The site on this aminopyrimidine aminohydrolase from Bacillaceae poses a mixed chemical problem. Nonpolar side chains run along a helix, with acidic residues near one end and arginines near the other, and a strand beside them offers backbone hydrogen bonds. The starting design, a 67-residue minibinder, meets this surface with two helices and a strand of its own. All structures here are modeled, so every effect on binding is a prediction rather than a measurement.

Target: MTQEQIKEVFIDYGYERWWDEIHHPLLSSGILDEVDQDVLAAFFEIYAFPVDEVCSFMEFAVHFSVFQRLYARGINMAWL

Starting design: SKFKRFMRALRRRIRAAERAGKSPKEIAEMAFDDTVEFLKENGIDVDNAPDEPQVFEVDGVKIIINL

Predicted complex (target, then binder):
């Protein structure tokens, strides 16, 4: 994904404040460079990370990595 | 719920590992192993999941496989 694509997904799901906190390390890390936009959108929609908690880049990277690995196996963890 | 307690504990471990200077890759591997173990303890084997949709419920949290 490009920088602009990643930002759009964060804003579309209401996480602009989260983007403002983590975009520098996120872009520098490259963890989303080869990721499909639909996978990132699925992370926000299915995993439903607590919206009222802004987390660090490290927390995002770890939770996304766990989700992505499970999602690839057809396991959709959801917080209901 | 069990999932909320697990996730809070995992977040604390991630923060502690970050303070200890561990890399994102090292921490992600630990987190994945912990999550797989937690799922197995609750009757969900990620290595042998069936190909058809299944819904599990643990302490009021739903886990959906193969949607």
């Amino acid at each position: 994904m490009t920088q602009e694509q990643i930002k759009e997904v964060f804003i579309d799901y209401g996480y602009e404040r989260w983007w403002d906190e983590i975009h520098h390390p996120l872009l520098s890390s490259g963890i989303l460079d080869e990721v499909d936009q639909d996978v990132l959108a699925a992370f926000f929609e299915i995993y439903a990370f607590p919206v009222d908690e802004v987390c660090s880049f490290m927390e995002f990277a770890v939770h996304f990595s766990v989700f992505q690995r499970l999602y690839a196996r057809g396991i959709n963890m959801a917080w209901l | 719920s069990k999932f909320k307690r697990f996730m809070r504990a995992l977040r604390r471990r991630i923060r502690a590992a970050e303070r200890a200077g561990k890399s994102p890759k090292e921490i992600a591997e630990m987190a994945f192993d912990d999550t797989v173990e937690f799922l197995k303890e609750n009757g969900i084997d990620v290595d042998n999941a069936p190909d058809e949709p299944q819904v599990f419920e643990v302490d009021g949290v739903k886990i959906i496989i193969n949607l």

Each design mutates the parent, meaning the best binder so far, which at first is the starting design.

## Design 1: R11A

R11, in the binder's first helix, forms salt bridges with target E53 and E59. The R11A variant is predicted to be a weaker binder than the parent and is set aside. The model cannot place it confidently on the target, plausibly because alanine has neither the reach nor the charge to engage the acidic patch.

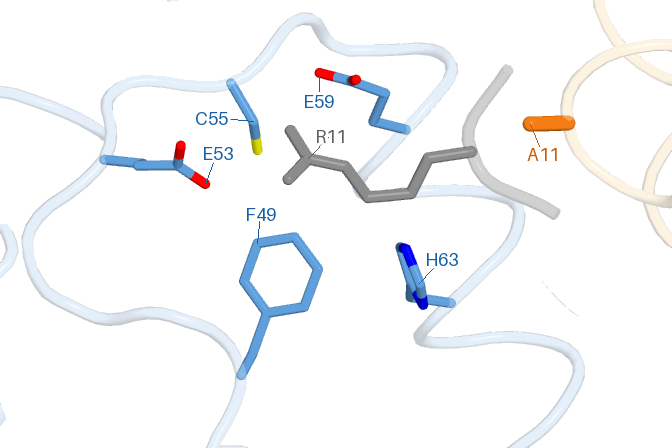
R11A near target E53 and E59, with the old side chain gray, the new one orange and target residues blue. Each close-up shows one of several predicted models, with close polar atoms joined by dashes; the text follows the consensus of the predictions, so the two can differ.

## Design 2: K22I

K22, in a binder loop, only grazes target M58. K22I yields predicted binding equivalent to the parent's and is not kept. The isoleucine finds no lasting contact, suggesting a peripheral position. Elsewhere, binder E29 loses its salt bridge to target R69.

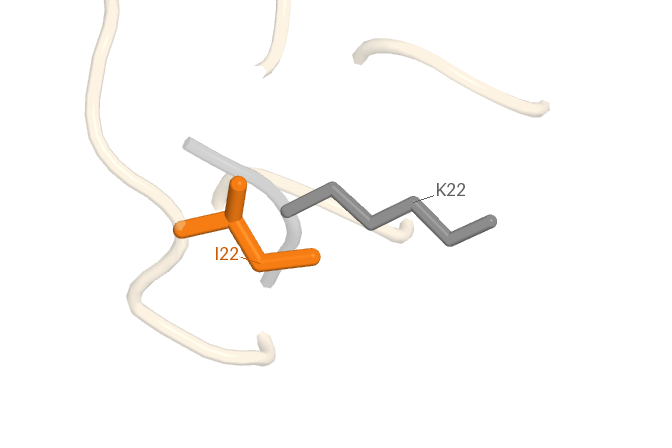
K22I, with no target residue near enough to draw.

## Design 3: A28I

A28, in the binder's second helix, lightly brushes target V62, S65, V66 and R69. Following A28I, the binder is expected to hold about as tightly as the parent, which stays. Isoleucine rests against target V62 and S65, and binder V46 and A49 gain packing, but binder D47 loses its salt bridge to target R73. The gains and the loss may cancel.

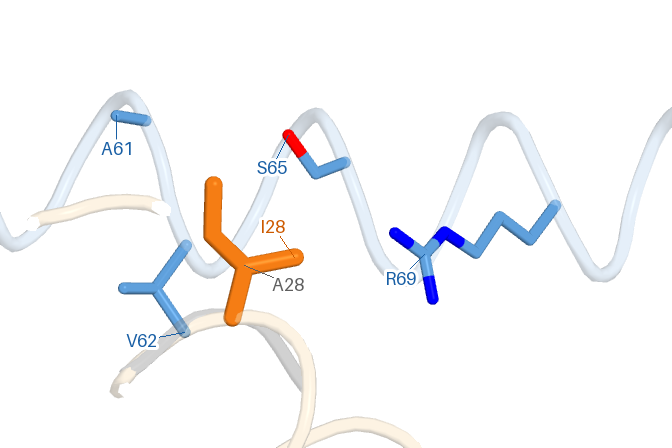
A28I beside target A61, V62, S65 and R69.

## Design 4: R15Y

R15, in the binder's first helix, pairs its charge with target E59. The R15Y variant is computed to be neither stronger nor weaker, so arginine remains. Tyrosine hydrogen bonds to the same glutamate, which suggests that a neutral donor can stand in for the charge here.

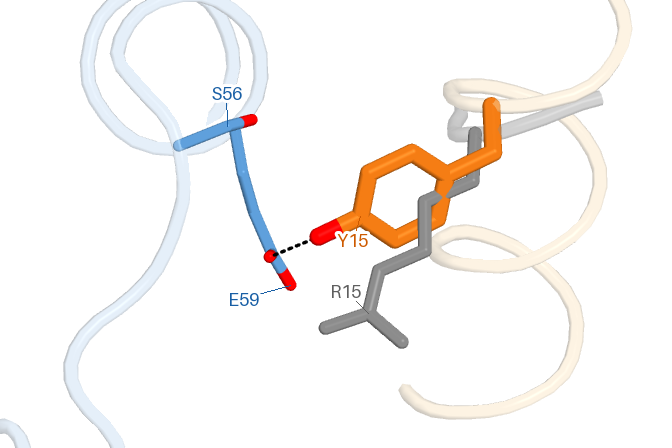
R15Y with target S56 and E59.

## Design 5: A31K

A31, in the binder's second helix, makes marginal contact with target V62 and V66. A31K yields a looser binder in the prediction and is dropped. No reliable pose emerges. A long, charged lysine probably fits poorly against two valines, which offer nothing to replace the water it would shed.

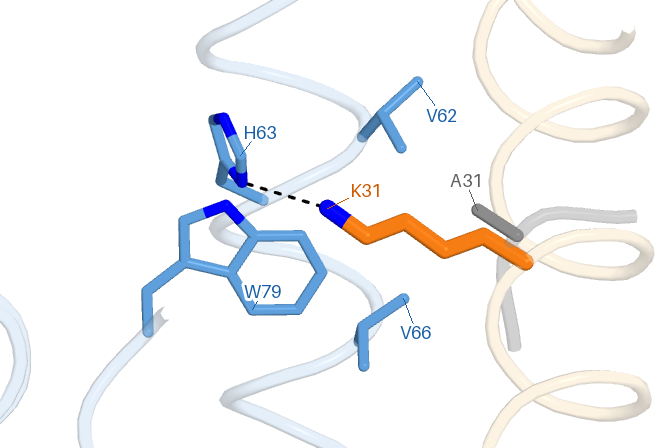
A31K with target V62, H63, V66 and W79.

## Design 6: V61L

V61, on the binder's second strand, just reaches target A78. Following V61L, the binder is predicted to bind more tightly, and it becomes the parent.

Leucine lies against target M77 and A78. New backbone hydrogen bonds join binder G60 to target L80 and binder K62 to target A78. Binder E57 also meets target L80, although binder I65 leaves target I75. The longer nonpolar side chain may settle the strands together and extend their pairing.

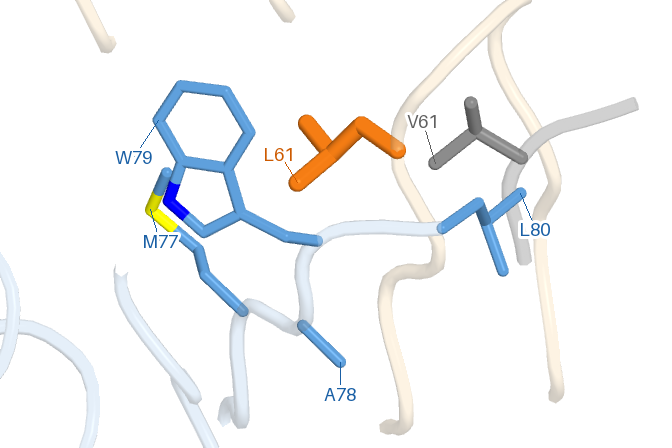
V61L alongside target M77, A78, W79 and L80.

## Design 7: N66Y

N66, just past the binder's second strand, shares a backbone hydrogen bond with target G74. The N66Y variant is by far the weaker binder in the prediction and is discarded. Its placement is uncertain, so contacts cannot explain the loss. Tyrosine has the same backbone groups, but its ring may crowd the site or favor a different local conformation.

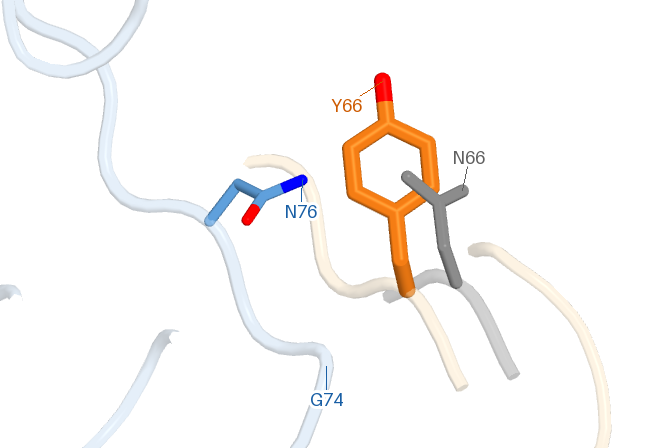
N66Y laid onto the earlier design's pose, near target G74 and N76.

## Design 8: L61E/N66V

Binder L61 lies against target M77 and A78, while binder N66 bonds to the backbone of target G74. L61E/N66V yields much looser predicted binding, and the parent stands. The model settles on no dependable pose. Glutamate brings charge to a nonpolar contact, and branched valine may disfavor a backbone shape that asparagine allows, but the two effects cannot be separated.

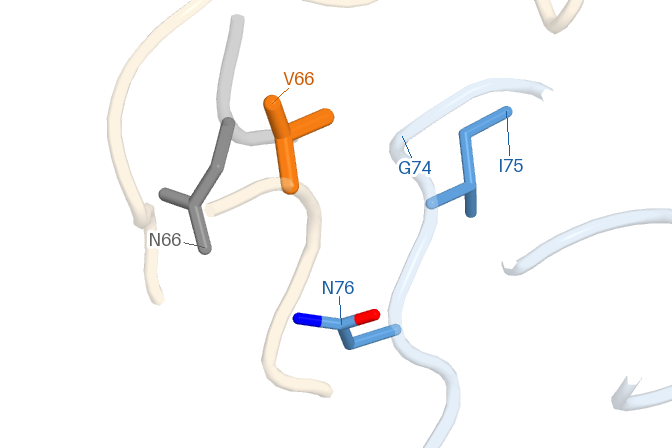
The N66V mutation with target G74, I75 and N76.

## Design 9: F32I

F32, in the binder's second helix, nestles against target V66, R69 and L70. Following F32I, the binder is expected to bind far less tightly, so phenylalanine stays. The variant cannot be positioned with confidence. Both residues are hydrophobic, so the difference probably lies in shape, with a broad ring spanning a surface that isoleucine cannot cover.

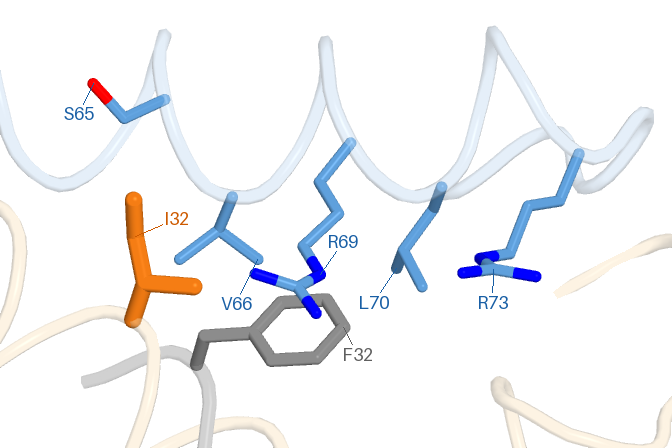
F32I among target S65, V66, R69, L70 and R73.

## Design 10: E29Y

E29, also in the binder's second helix, forms a salt bridge with target R69. The E29Y variant is predicted to be much weaker and is not carried forward. Tyrosine still leans on that arginine, and binder I65 regains target I75. Losing the charge pair may matter, but K22I loses the same bridge without evident cost, so the contacts are an incomplete explanation.

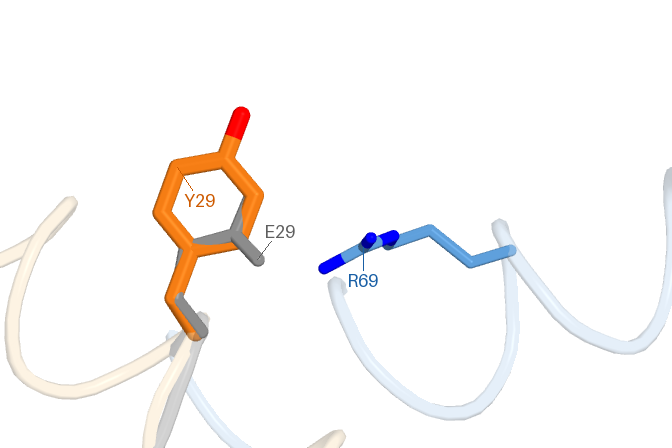
E29Y beside target R69.

## Design 11: P24L/A49I

P24, early in the binder's second helix, touches target M58, while binder A49 sits in a loop without a steady partner. P24L/A49I yields a tighter predicted binder, and both mutations pass into the parent.

Binder L24 covers target M58, A61 and V62, and binder I49 reaches target I75. Target M77 gains binder L39 as a neighbor while losing binder F3 and I63. Added nonpolar packing in two separate places is the likely benefit, though neither mutation can be credited alone.

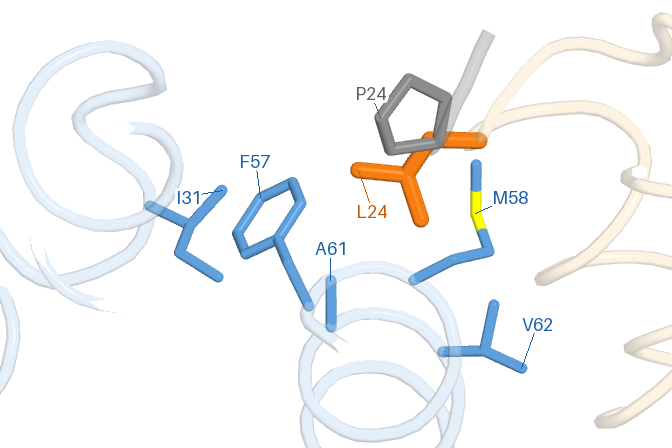
The P24L mutation with target residues including M58, A61 and V62.

## Design 12: L39F

L39, in the binder's second helix, now contacts target M77. Following L39F, the binder is computed to hold more tightly and takes over as parent. The ring spans target L70 and M77, probably filling the space between the target's helix and strand more fully. Binder S1, F3 and R11 gain contacts with target W79, I46 and F49, respectively. Binder M7 loses target H63, and binder R11 gives up its bridge to target E59.

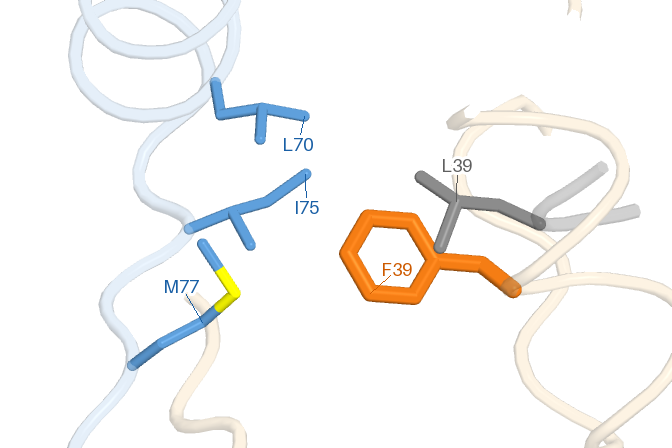
L39F with target L70, I75 and M77.

## Design 13: I65L

I65, on the binder's second strand, touches target I75 in the current parent. The I65L variant is the stronger binder by prediction and becomes the new parent. Leucine keeps the same partner, and binder L67 gains packing against target N76. Since the two side chains are isomers, moving the branch away from the backbone may let the end of the chain lie more comfortably.

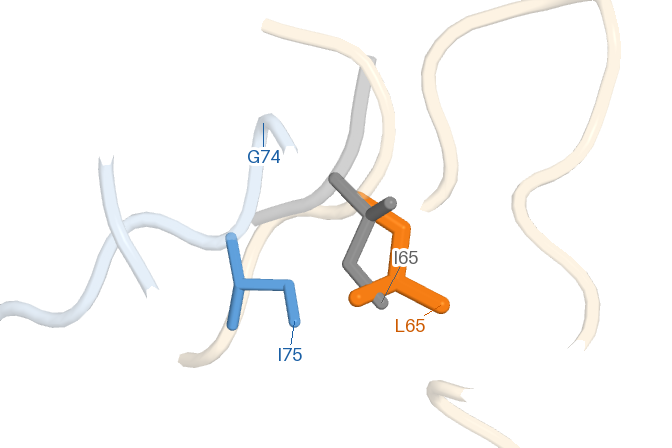
I65L next to target G74 and I75.

## Design 14: G60A

G60, in the loop before the binder's second strand, makes a backbone hydrogen bond to target L80. G60A yields a far looser binder in the model and is rejected. The bond disappears and the pose shifts. Binder S1 and K4 leave target W79, while binder M7 and R11 find new contacts. Glycine can adopt backbone angles that are costly for alanine, and this turn may need them.

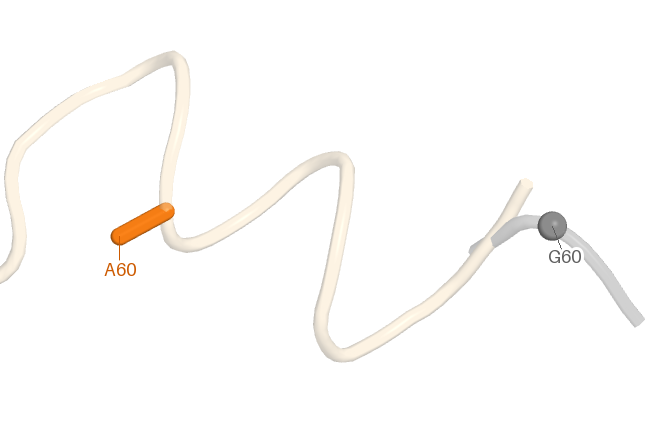
G60A, with the old binder laid onto the new pose and no target residue near enough to draw.

## Design 15: D51E/V58I

Neither D51, in a binder loop, nor V58, on the binder's first strand, has a persistent target contact. Following D51E/V58I, predicted binding is about as tight as before, and the parent is retained. Both new residues also lack steady partners, which fits a neutral result for conservative mutations. Binder S1 and L67 lose their packing against target W79 and N76 at no clear cost.

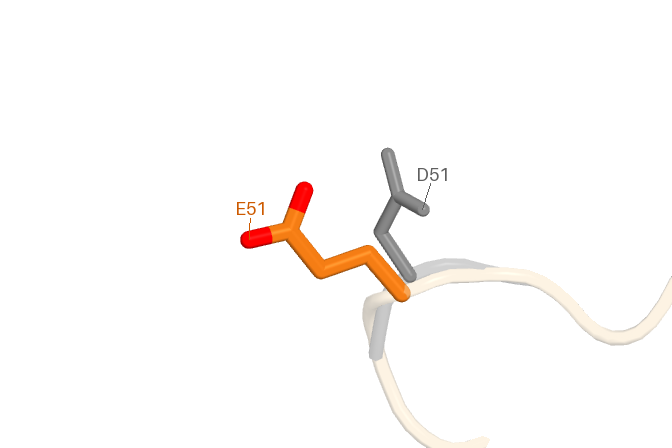
The D51E mutation, with no target residue within drawing range.

## Design 16: I27V

I27, in the binder's second helix, sits against target M58 and V62. The I27V variant is predicted to be neither stronger nor weaker, and isoleucine is kept. Valine reaches both partners, although binder L24 loses contact with them. The position appears to tolerate a slightly smaller nonpolar residue.

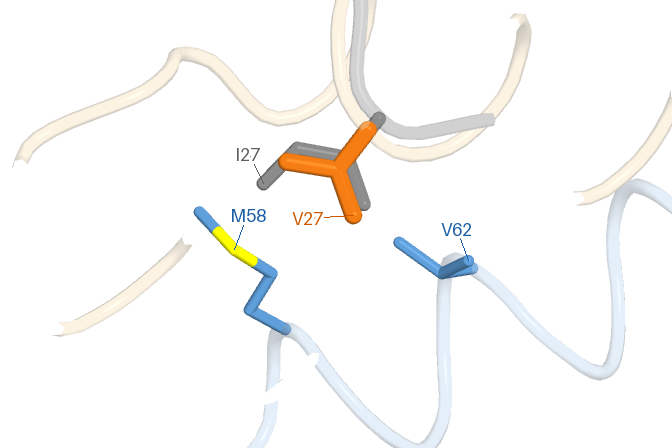
I27V against target M58 and V62.

## Design 17: I49A/L61E

Binder I49 touches target I75, and binder L61 now lies against target M77 and W79. I49A/L61E yields much looser computed binding and is not adopted.

Alanine makes no steady contact, and glutamate only skims target L80. Binder I63 gains target W79, but binder S1 and K4 lose it, and binder R11 leaves target P50. Removing two nonpolar contacts is the likely cause. L61E now appears in two designs with large predicted losses, which makes it suspect, but neither tests it alone.

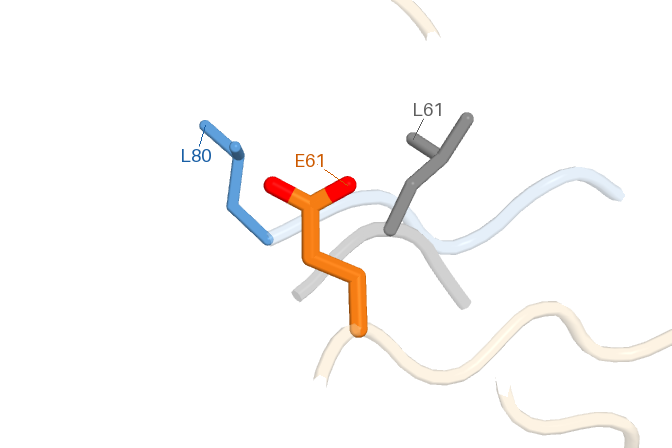
The L61E mutation near target L80, with the old binder laid onto the new pose.

## Design 18: I64T

I64, on the binder's second strand, pairs through its backbone with target N76. Following I64T, the binder is expected to bind about as tightly as the parent, which is left unchanged. Threonine keeps the hydrogen bond, while binder R11 loses contact with target P50. Both residues branch at the beta carbon and suit strands, which may matter more here than polarity.

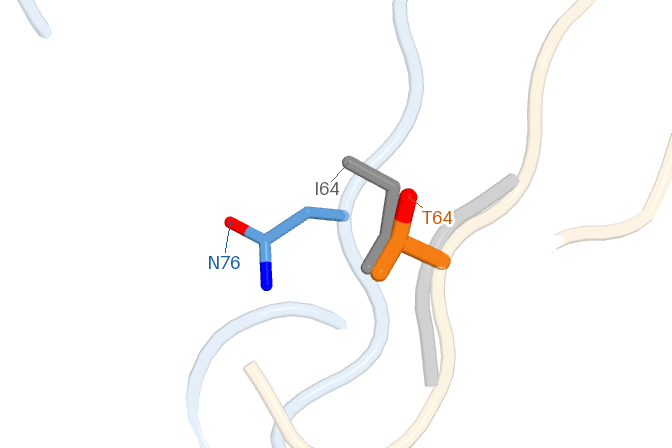
I64T beside target N76.

## What the target wants

The best design overall is Design 13, carrying P24L/L39F/A49I/V61L/I65L. It is predicted to bind far better than the starting design, and its interface is modeled with confidence.

Final design: SKFKRFMRALRRRIRAAERAGKSLKEIAEMAFDDTVEFFKENGIDVDNIPDEPQVFEVDGLKIILNL

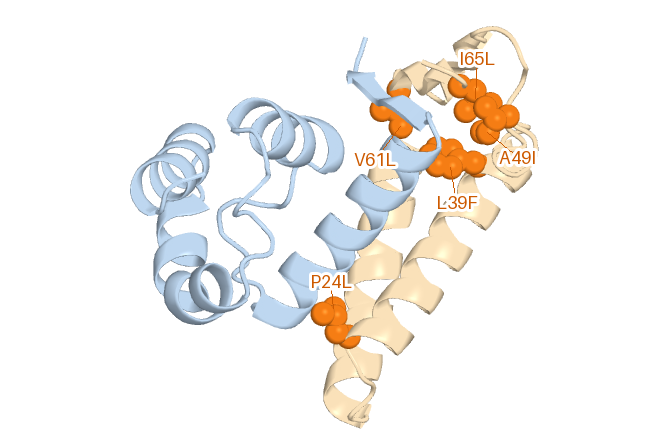
The final complex, with the target pale blue, the binder pale orange and side chains that differ from the start as orange spheres.

The predictions favor well-shaped nonpolar side chains along the target's helix and strand. Aromatic rings at binder positions 32 and 39 together cover target V66, L70 and M77, and leucines at binder positions 61 and 65 meet target M77, W79 and I75. Binder L24 and I49, favored as a pair, extend this coverage around target M58 and I75. Extra bulk alone does not guarantee a predicted gain, as A28I shows.

They also favor backbone pairing with the target from G74 to L80, with glycine kept at binder position 60 and asparagine at 66. Around the nonpolar core, they favor complementary charges, with binder R11 facing target E53 and binder E29 facing target R69. Binder positions 15, 22, 27, 28, 51, 58 and 64 tolerate the mutations tried.

The changes to avoid in the binder, by these predictions, are removing the charged residues at 11 or 29, trading the ring at 32 for a smaller branched chain, enlarging the residues at 60 or 66, and placing charge against nonpolar target surface, at 31 and probably at 61.